# Fitting a helical minibinder to the loops of a YkgJ protein

The surface covered by this binder was a stretch of loops and short helices on an archaeal YkgJ family cysteine cluster protein, with greasy side chains sitting among charged ones. A 73-residue minibinder lay across it. All structures and effects described here were computed, not measured.

Target sequence: MMILCQPNELKLSCFGCCGNSYTNKKKIIRDIRKNTLEFENKKSLKSFMTRTTELRSSGICANLILKDEKFFCPGHPQLNKNIDYRNLDPDCHKEHICKTYSLFQTWNKEKQKQFLNFLKSKKLNSYAYSIRLDNNYLLEEFERGAKNQKD

Starting binder: GISYEDLRDRWRSLFREFALAAIAVELGEDVAANRARAAAVRRELLPVLRELLRMRGDEHYEHLIRRAEGYQQ

Backbone model:
């Protein structure tokens, strides 16, 4: 799991890269609950990952589930001994990463830690975290605060 | 000729068969047979993806072609 996608230290999870053209919270959560029920009713991970390939009407990936207050794709290789079950979904853009994570990977360890502490101070739930990470609001707020601190 | 929708349905079925065989190899399931099946399905899949790329020019088809070509032999 990518550090910012499943930051265990913050007990947060992100679905931002698992969809696009998101509608609203009500529709997104409805569709994630539907996905989760479908996951619970399938006999295998293979059958779950091959059941459909299109985004839900809310914009969320049909494979994205919510379990134990965490958003995740059960096909992710980090959950499956490096076997990537996302390959069964030909519409998954698994190589895509968000701008915030792309920049985070270029920062030194001190700046990475500062960003994680900033995120902790925001006391976010995972839904708000997902939306604000995906739309770069958290990145921009962090960079604005860092600039002011230097002044 | 063949419609975009028919060709799209064909590649999606072939890609699923390819991915299932490739995953079975990674799991150690019937390795020789599934390796042969993945290779055979890839031979049918790649021309279909290339035709779809010509028809629509979608970058996603380029990524799918690279994934299929990159499958270890």
């Amino acid at each position: 799991m990518m550090i910012l996608c499943q930051p265990n230290e913050l007990k947060l999870s992100c679905f931002g890269c698992c969809g696009n053209s998101y509608t609203n919270k009500k529709k997104i959560i409805r569709d994630i609950r539907k996905n989760t029920l479908e996951f619970e009713n399938k006999k295998s991970l293979k059958s779950f990952m091959t059941r459909t390939t299109e985004l839900r009407s809310s914009g969320i990936c049909a494979n994205l589930i919510l379990k134990d207050e965490k958003f995740f794709c059960p096909g992710h290789p980090q959950l499956n001994k490096n076997i990537d079950y996302r390959n069964l979904d030909p519409d998954c853009h698994k190589e895509h990463i968000c701008k915030t994570y792309s920049l985070f990977q270029t920062w030194n360890k001190e700046k990475q830690k500062q960003f994680l502490n900033f995120l902790k101070s925001k006391k976010l739930n995972s839904y708000a975290y997902s939306i604000r990470l995906d739309n770069n609001y958290l990145l921009e707020e962090f960079e604005r605060g860092a600039k002011n601190q230097k002044d | 000729g063949i419609s975009y929708e028919d060709l799209r349905d064909r590649w999606r079925s072939l890609f699923r068969e390819f991915a299932l065989a490739a995953i079975a190899v990674e799991l150690g399931e019937d390795v020789a047979a599934n390796r042969a099946r993945a290779a055979a399905v890839r031979r049918e899949l790649l021309p279909v993806l290339r035709e779809l790329l010509r028809m629509r020019g979608d970058e996603h088809y380029e990524h799918l072609i690279r994934r299929a070509e990159g499958y270890q032999q």

The binder's first helix faced the target's K46, T50, T53 and the run from I83 to D91, while its third helix met P90 through E95. Each round edited the binder and was compared with the working design, the best one up to that point.

## Along the first helix

Round 1 paired R12T with L20F, which likely disfavored complex formation. The binder's R12 had made a salt bridge to the target's D91 and a hydrogen bond to T53, while the much shorter threonine held nothing steadily. F20 kept the target's L88 but traded K46 for T50. The lost salt bridge was a plausible cost, though third-helix contacts also shifted. The starting binder remained the working design.

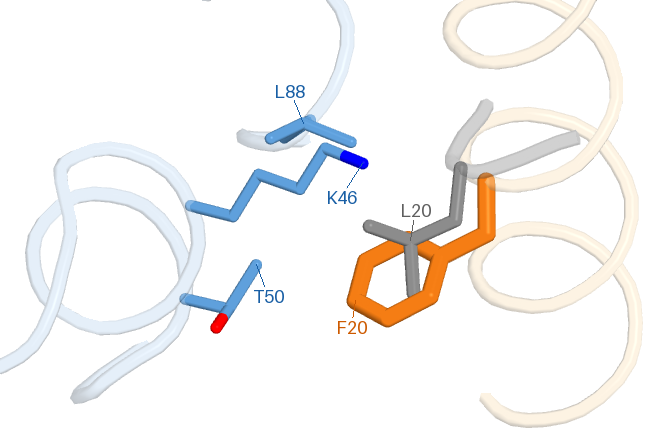
L20F near the target's K46, T50 and L88, with the old side chain gray, the new one orange and target residues blue. These views use one predicted model apiece and draw its polar contacts as dashes; the text counts only contacts that most of the models share.

Round 2 brought I23M and L27Y. Put simply, they were predicted to make the binder stick less tightly, and were dropped. I23 had nestled against the target's I83, Y85 and L88, with L27 also covering I83. The variant could not be placed reliably, so its contacts were unknown. This patch may prefer compact, branched side chains.

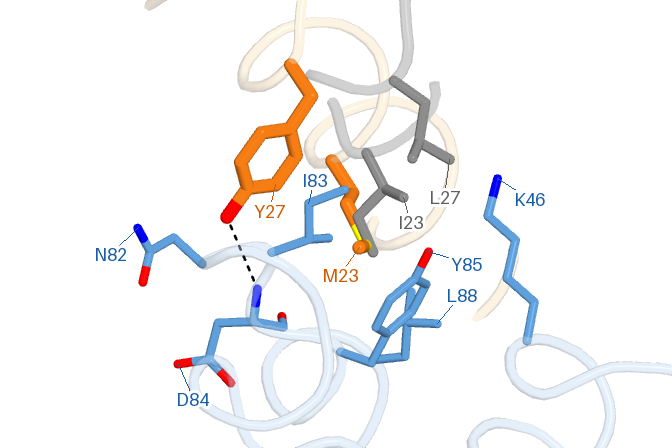
I23M and L27Y beside the target's I83, Y85 and L88.

In round 3, the E5D and D9R variant was a stronger predicted binder and became the working design. Neither position held the target steadily before or after, although the binder's R12 gained contact with the target's P90. Swapping an acid for a base might have acted indirectly, but the contacts offered little explanation.

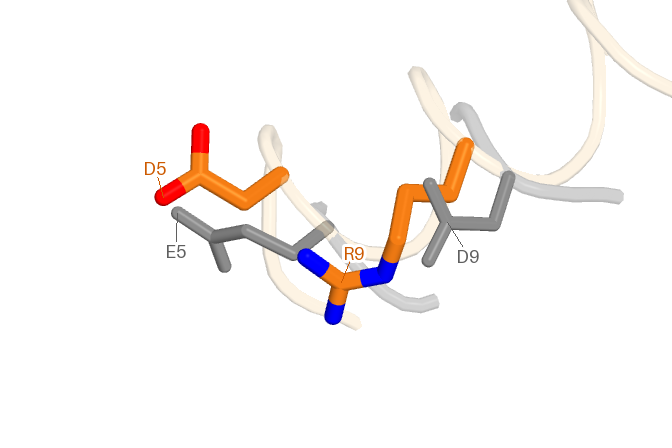
E5D and D9R, with no target residue close enough to draw.

## The third helix and its partners on the first

Round 4's variant, I23A with R67M, showed sharply reduced binding in the model and was discarded. The binder's R67 had hydrogen-bonded to the target's C92 backbone, lain against K94 despite their like charges, and paired with E95. Methionine cannot form that salt bridge, and alanine offers little of I23's greasy bulk. No dependable binding position emerged.

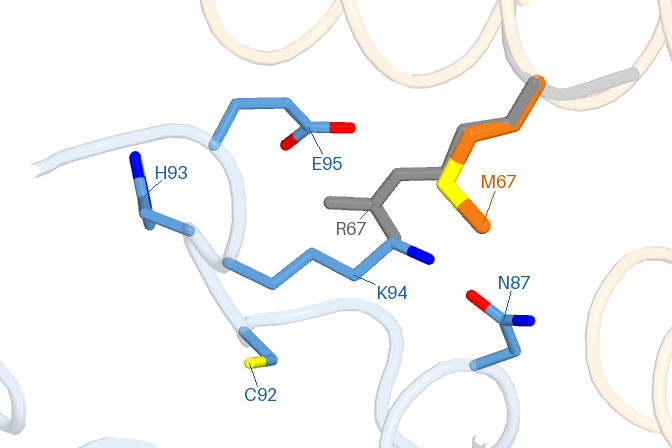
R67M near the target's C92, K94 and E95, with the variant laid onto the earlier design's pose.

R12Y and R67D, in round 5, likely disfavored the complex and were left behind. Y12 touched the target's T53 and P90 and hydrogen-bonded to D89, but gave up the D91 salt bridge. D67 paired with the target's K94 in place of E95 and lost the C92 backbone bond. The new interactions apparently did not repay the old.

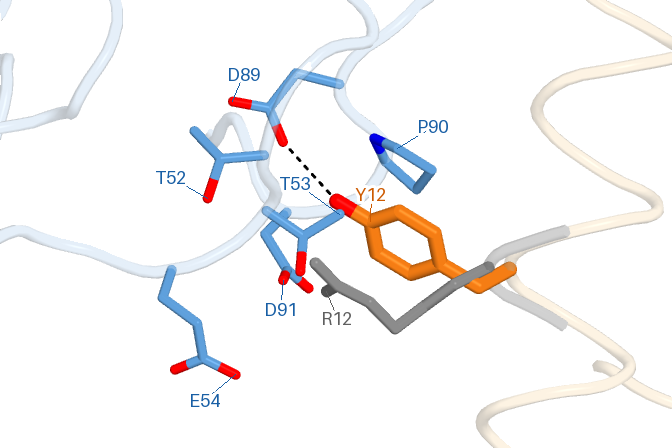
R12Y among the target's T53, D89, P90 and D91.

Round 6 tried L27N and H60S, which were expected to loosen the binder's grip and were not kept. N27 exchanged greasy contact with the target's I83 for a hydrogen bond to Y85. H60 had bonded to the target's P90 backbone and rested on H93, and serine did neither. The binder's R67 also let go of K94 and E95.

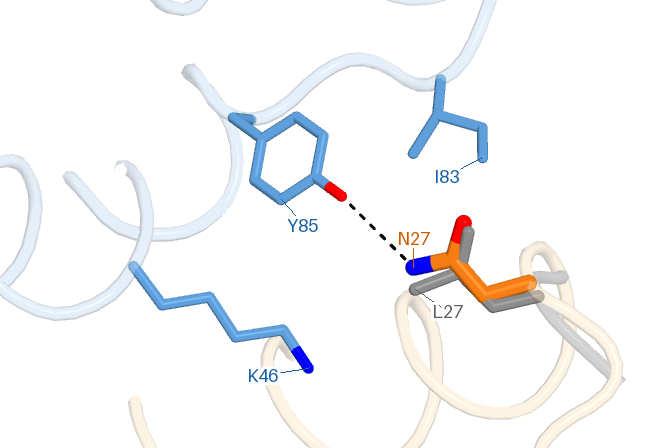
L27N beside the target's I83 and Y85.

With F15M and R67T, round 7 gave a binder predicted to be about equally effective, so the working design stood. M15 covered the target's P90, as phenylalanine had. T67 lost all of arginine's steady contacts, but the binder's H60 gained a hydrogen bond to E95, perhaps compensating. R67 thus looked replaceable, at least in this pairing.

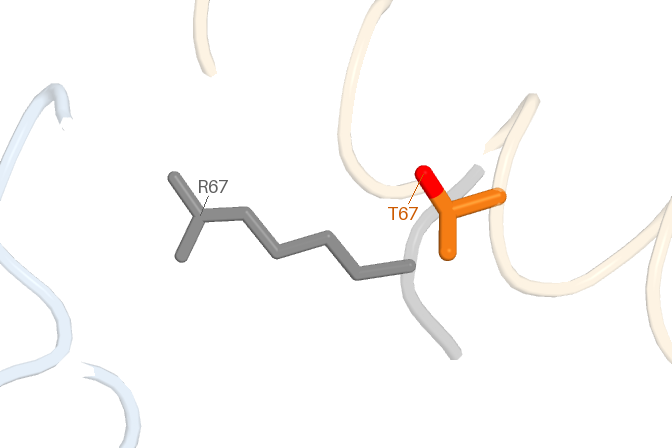
R67T, with the old binder laid onto the new pose and no target residue close enough to draw.

## Around L88 and the charged edges

The A19S and E26D variant of round 8 showed essentially unchanged computed binding and was not adopted. S19 kept alanine's contacts with the target's N87 and L88 and added a hydrogen bond to the N87 backbone. D26 touched I83, as glutamate had. Both were conservative swaps, and the extra bond brought the pair no net gain.

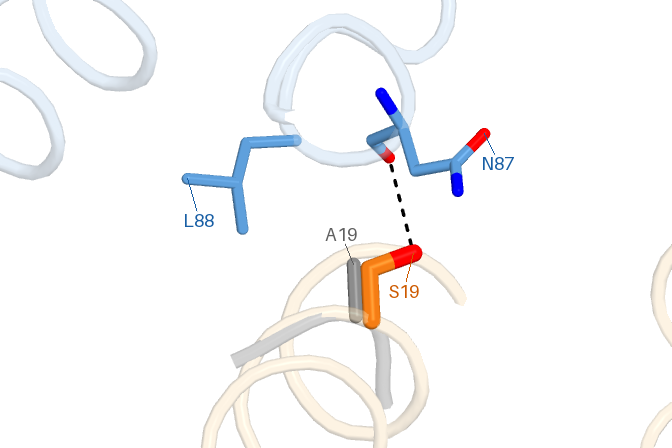
A19S against the target's N87 and L88.

Round 9 combined R12N and E29Q, which likely disfavored complex formation strongly and were rejected. Each replaced a charge with a neutral amide. N12 only grazed the target's T53 and P90, with no bridge to D91, and Q29, in the loop after the first helix, lost its bridge to the target's K46. Losing both charge pairs probably explained the drop.

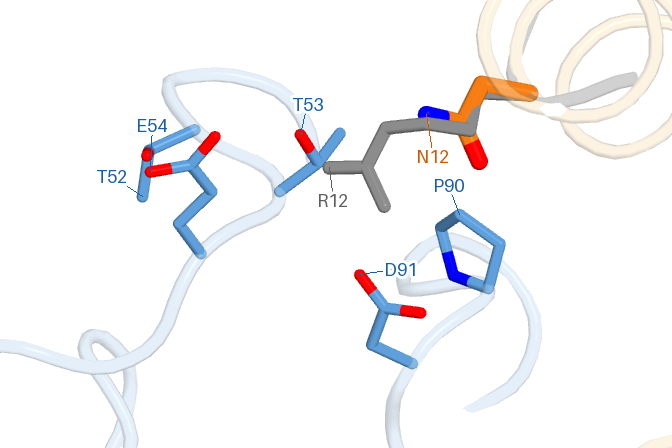
R12N near the target's T53, P90 and D91.

In round 10, L20F and H60Q were predicted to make the binder stick far less tightly, and the working design stayed. L20 had lain against the target's K46 and L88, and H60 against P90 and H93. The model found no trustworthy arrangement for the variant, leaving open whether the added ring or the lost one mattered more.

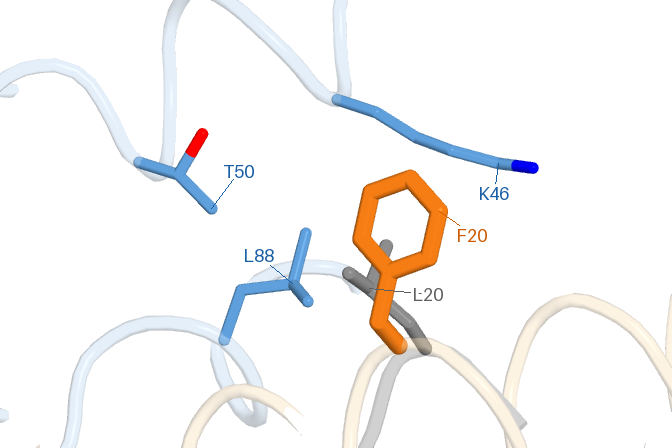
L20F beside the target's K46, T50 and L88.

## From P90 to I83

Round 11's W11F and V41T made a stronger binder by prediction, and both entered the working design. F11 still rested on the target's P90, while position 41, on the second helix, had no steady contact either way. The binder's F15 gained contact with N87 as A19 lost it. A smaller ring may have sat better on the proline, but neither edit was tested alone.

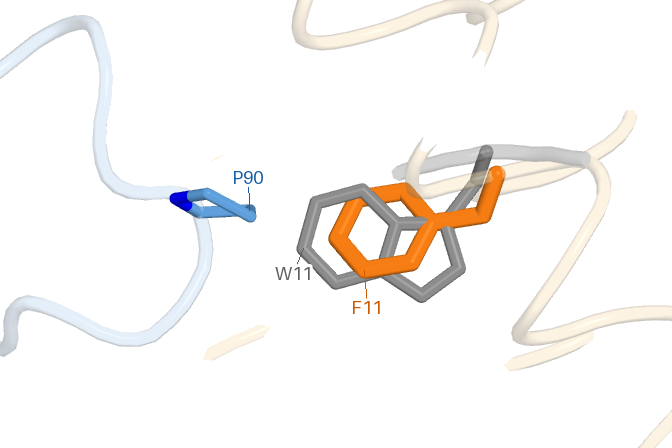
W11F against the target's P90.

The L20F and E26M variant in round 12 showed reduced predicted binding and was set aside. F20 reached the target's K46 as well as L88, and M26 settled onto I83, which glutamate had only brushed. These fuller contacts did not explain the decline. L20F had now appeared with different partners and fared worse each time, suggesting that the ring fitted poorly.

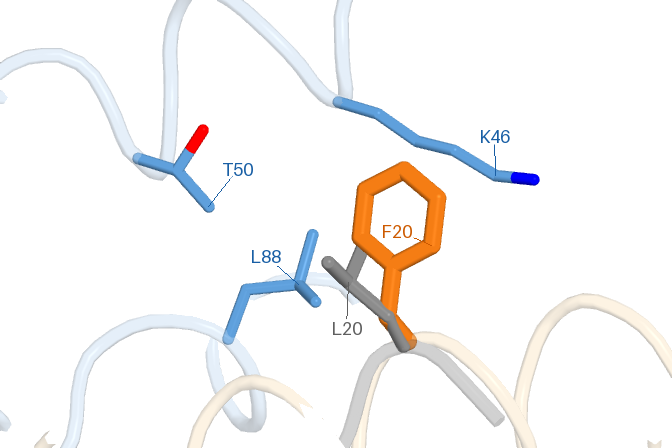
L20F with the target's K46, T50 and L88.

Round 13 introduced R16D and E26S, which likely disfavored complex formation and were dropped. R16 had lain along the target's T50 and bonded to its backbone, whereas D16 scarcely reached T50 or L88. S26 touched I83. The binder's R8 and R12 also lost their salt bridges to the target's D91, perhaps because the new acid competed for nearby positive charge.

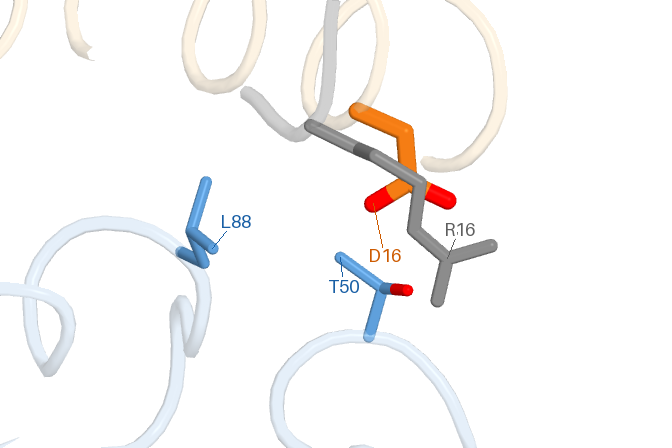
R16D near the target's T50 and L88.

F15M and A22V, in round 14, were predicted to make the binder stick more tightly and were carried forward. M15 kept the target's P90 but released N87, which the binder's A19 and R67 picked up, R67 giving up its C92 bond. Position 22 had no steady contact before or after. Since F15M had come out level alongside R67T, the gain could not be assigned to either edit.

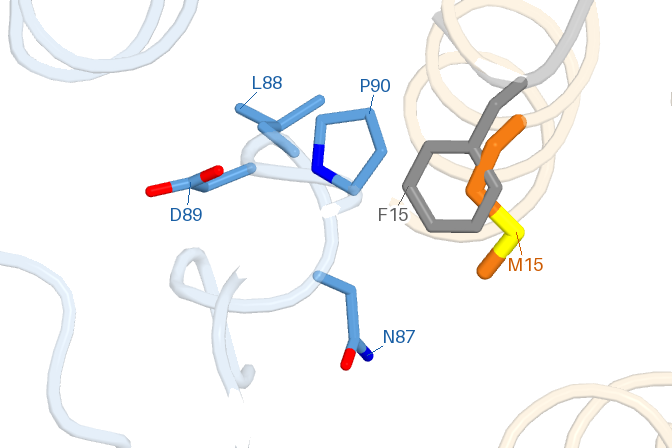
F15M beside the target's N87, L88 and P90.

In round 15, I23A with L27I gave a much weaker predicted binder, which was not retained. As with the earlier I23 replacements, the model could not settle on a convincing complex. Alanine presumably left the target's I83, Y85 and L88 poorly covered, though isoleucine at 27 could also have disturbed the fit on I83.

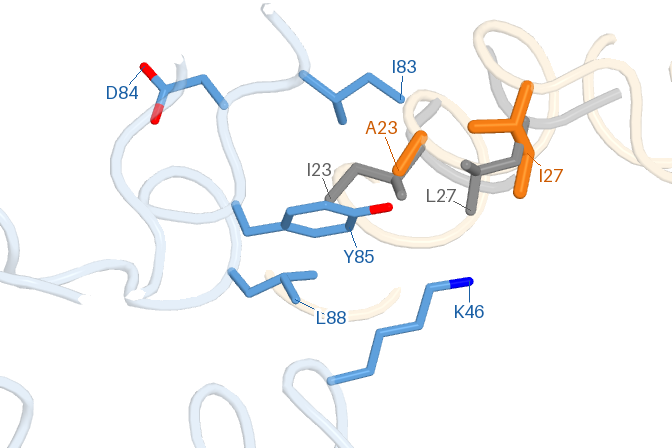
I23A and L27I near the target's I83, Y85 and L88.

The F11Y and L64H variant of round 16 showed greatly reduced modelled binding and was passed over. Y11 stayed on the target's P90 and added a hydrogen bond to its backbone. L64 had skimmed P90, while H64 skimmed N87, C92 and K94, and the binder's R67 lost its N87 bond and K94 contact. Putting polar groups into a greasy setting may have cost more than the new bond returned.

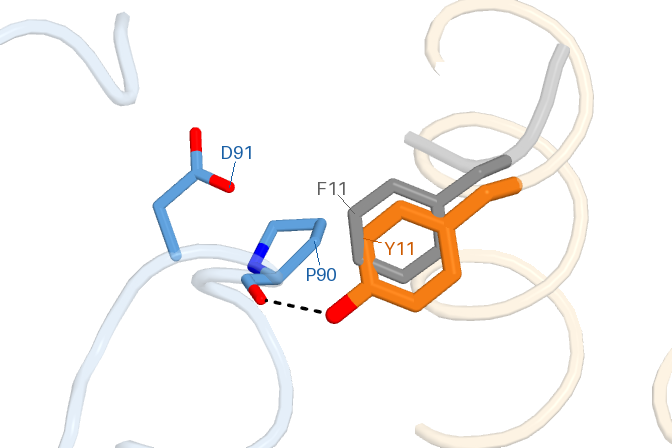
F11Y next to the target's P90 and D91.

## The whole interface

The best design came from round 14 and carried E5D, D9R, W11F, F15M, A22V and V41T. It was predicted to bind far better than the start, with a confidently modelled interface.

Final binder: GISYDDLRRRFRSLMREFALAVIAVELGEDVAANRARAAATRRELLPVLRELLRMRGDEHYEHLIRRAEGYQQ

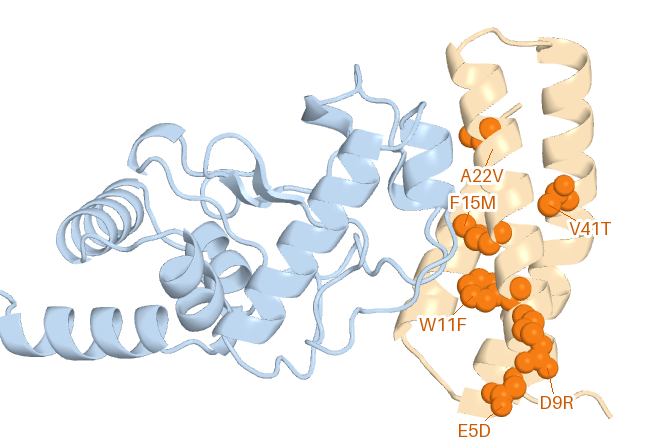
The final complex, with the target pale blue, the binder pale orange and side chains that differ from the start as orange spheres.

The predictions favored branched, greasy side chains over the target's I83, Y85 and L88: the binder's L20, I23 and L27, with a small residue at 19. On the target's P90, they favored nonpolar F11 and M15, with H60 bonding to the backbone. Around these, they favored R8 and R12 facing the target's D91, E29 facing K46, and R16 reaching T50 and the L88 backbone. The binder's R67 engaged N87 and E95 but appeared more negotiable.

Edits came in pairs, so the cautions are inferences. The predictions argued against replacing I23, R12 or H60, against phenylalanine at 20 or aspartate at 16, and against making 11 and 64 more polar together. An added hydrogen bond was no guarantee of better predicted binding.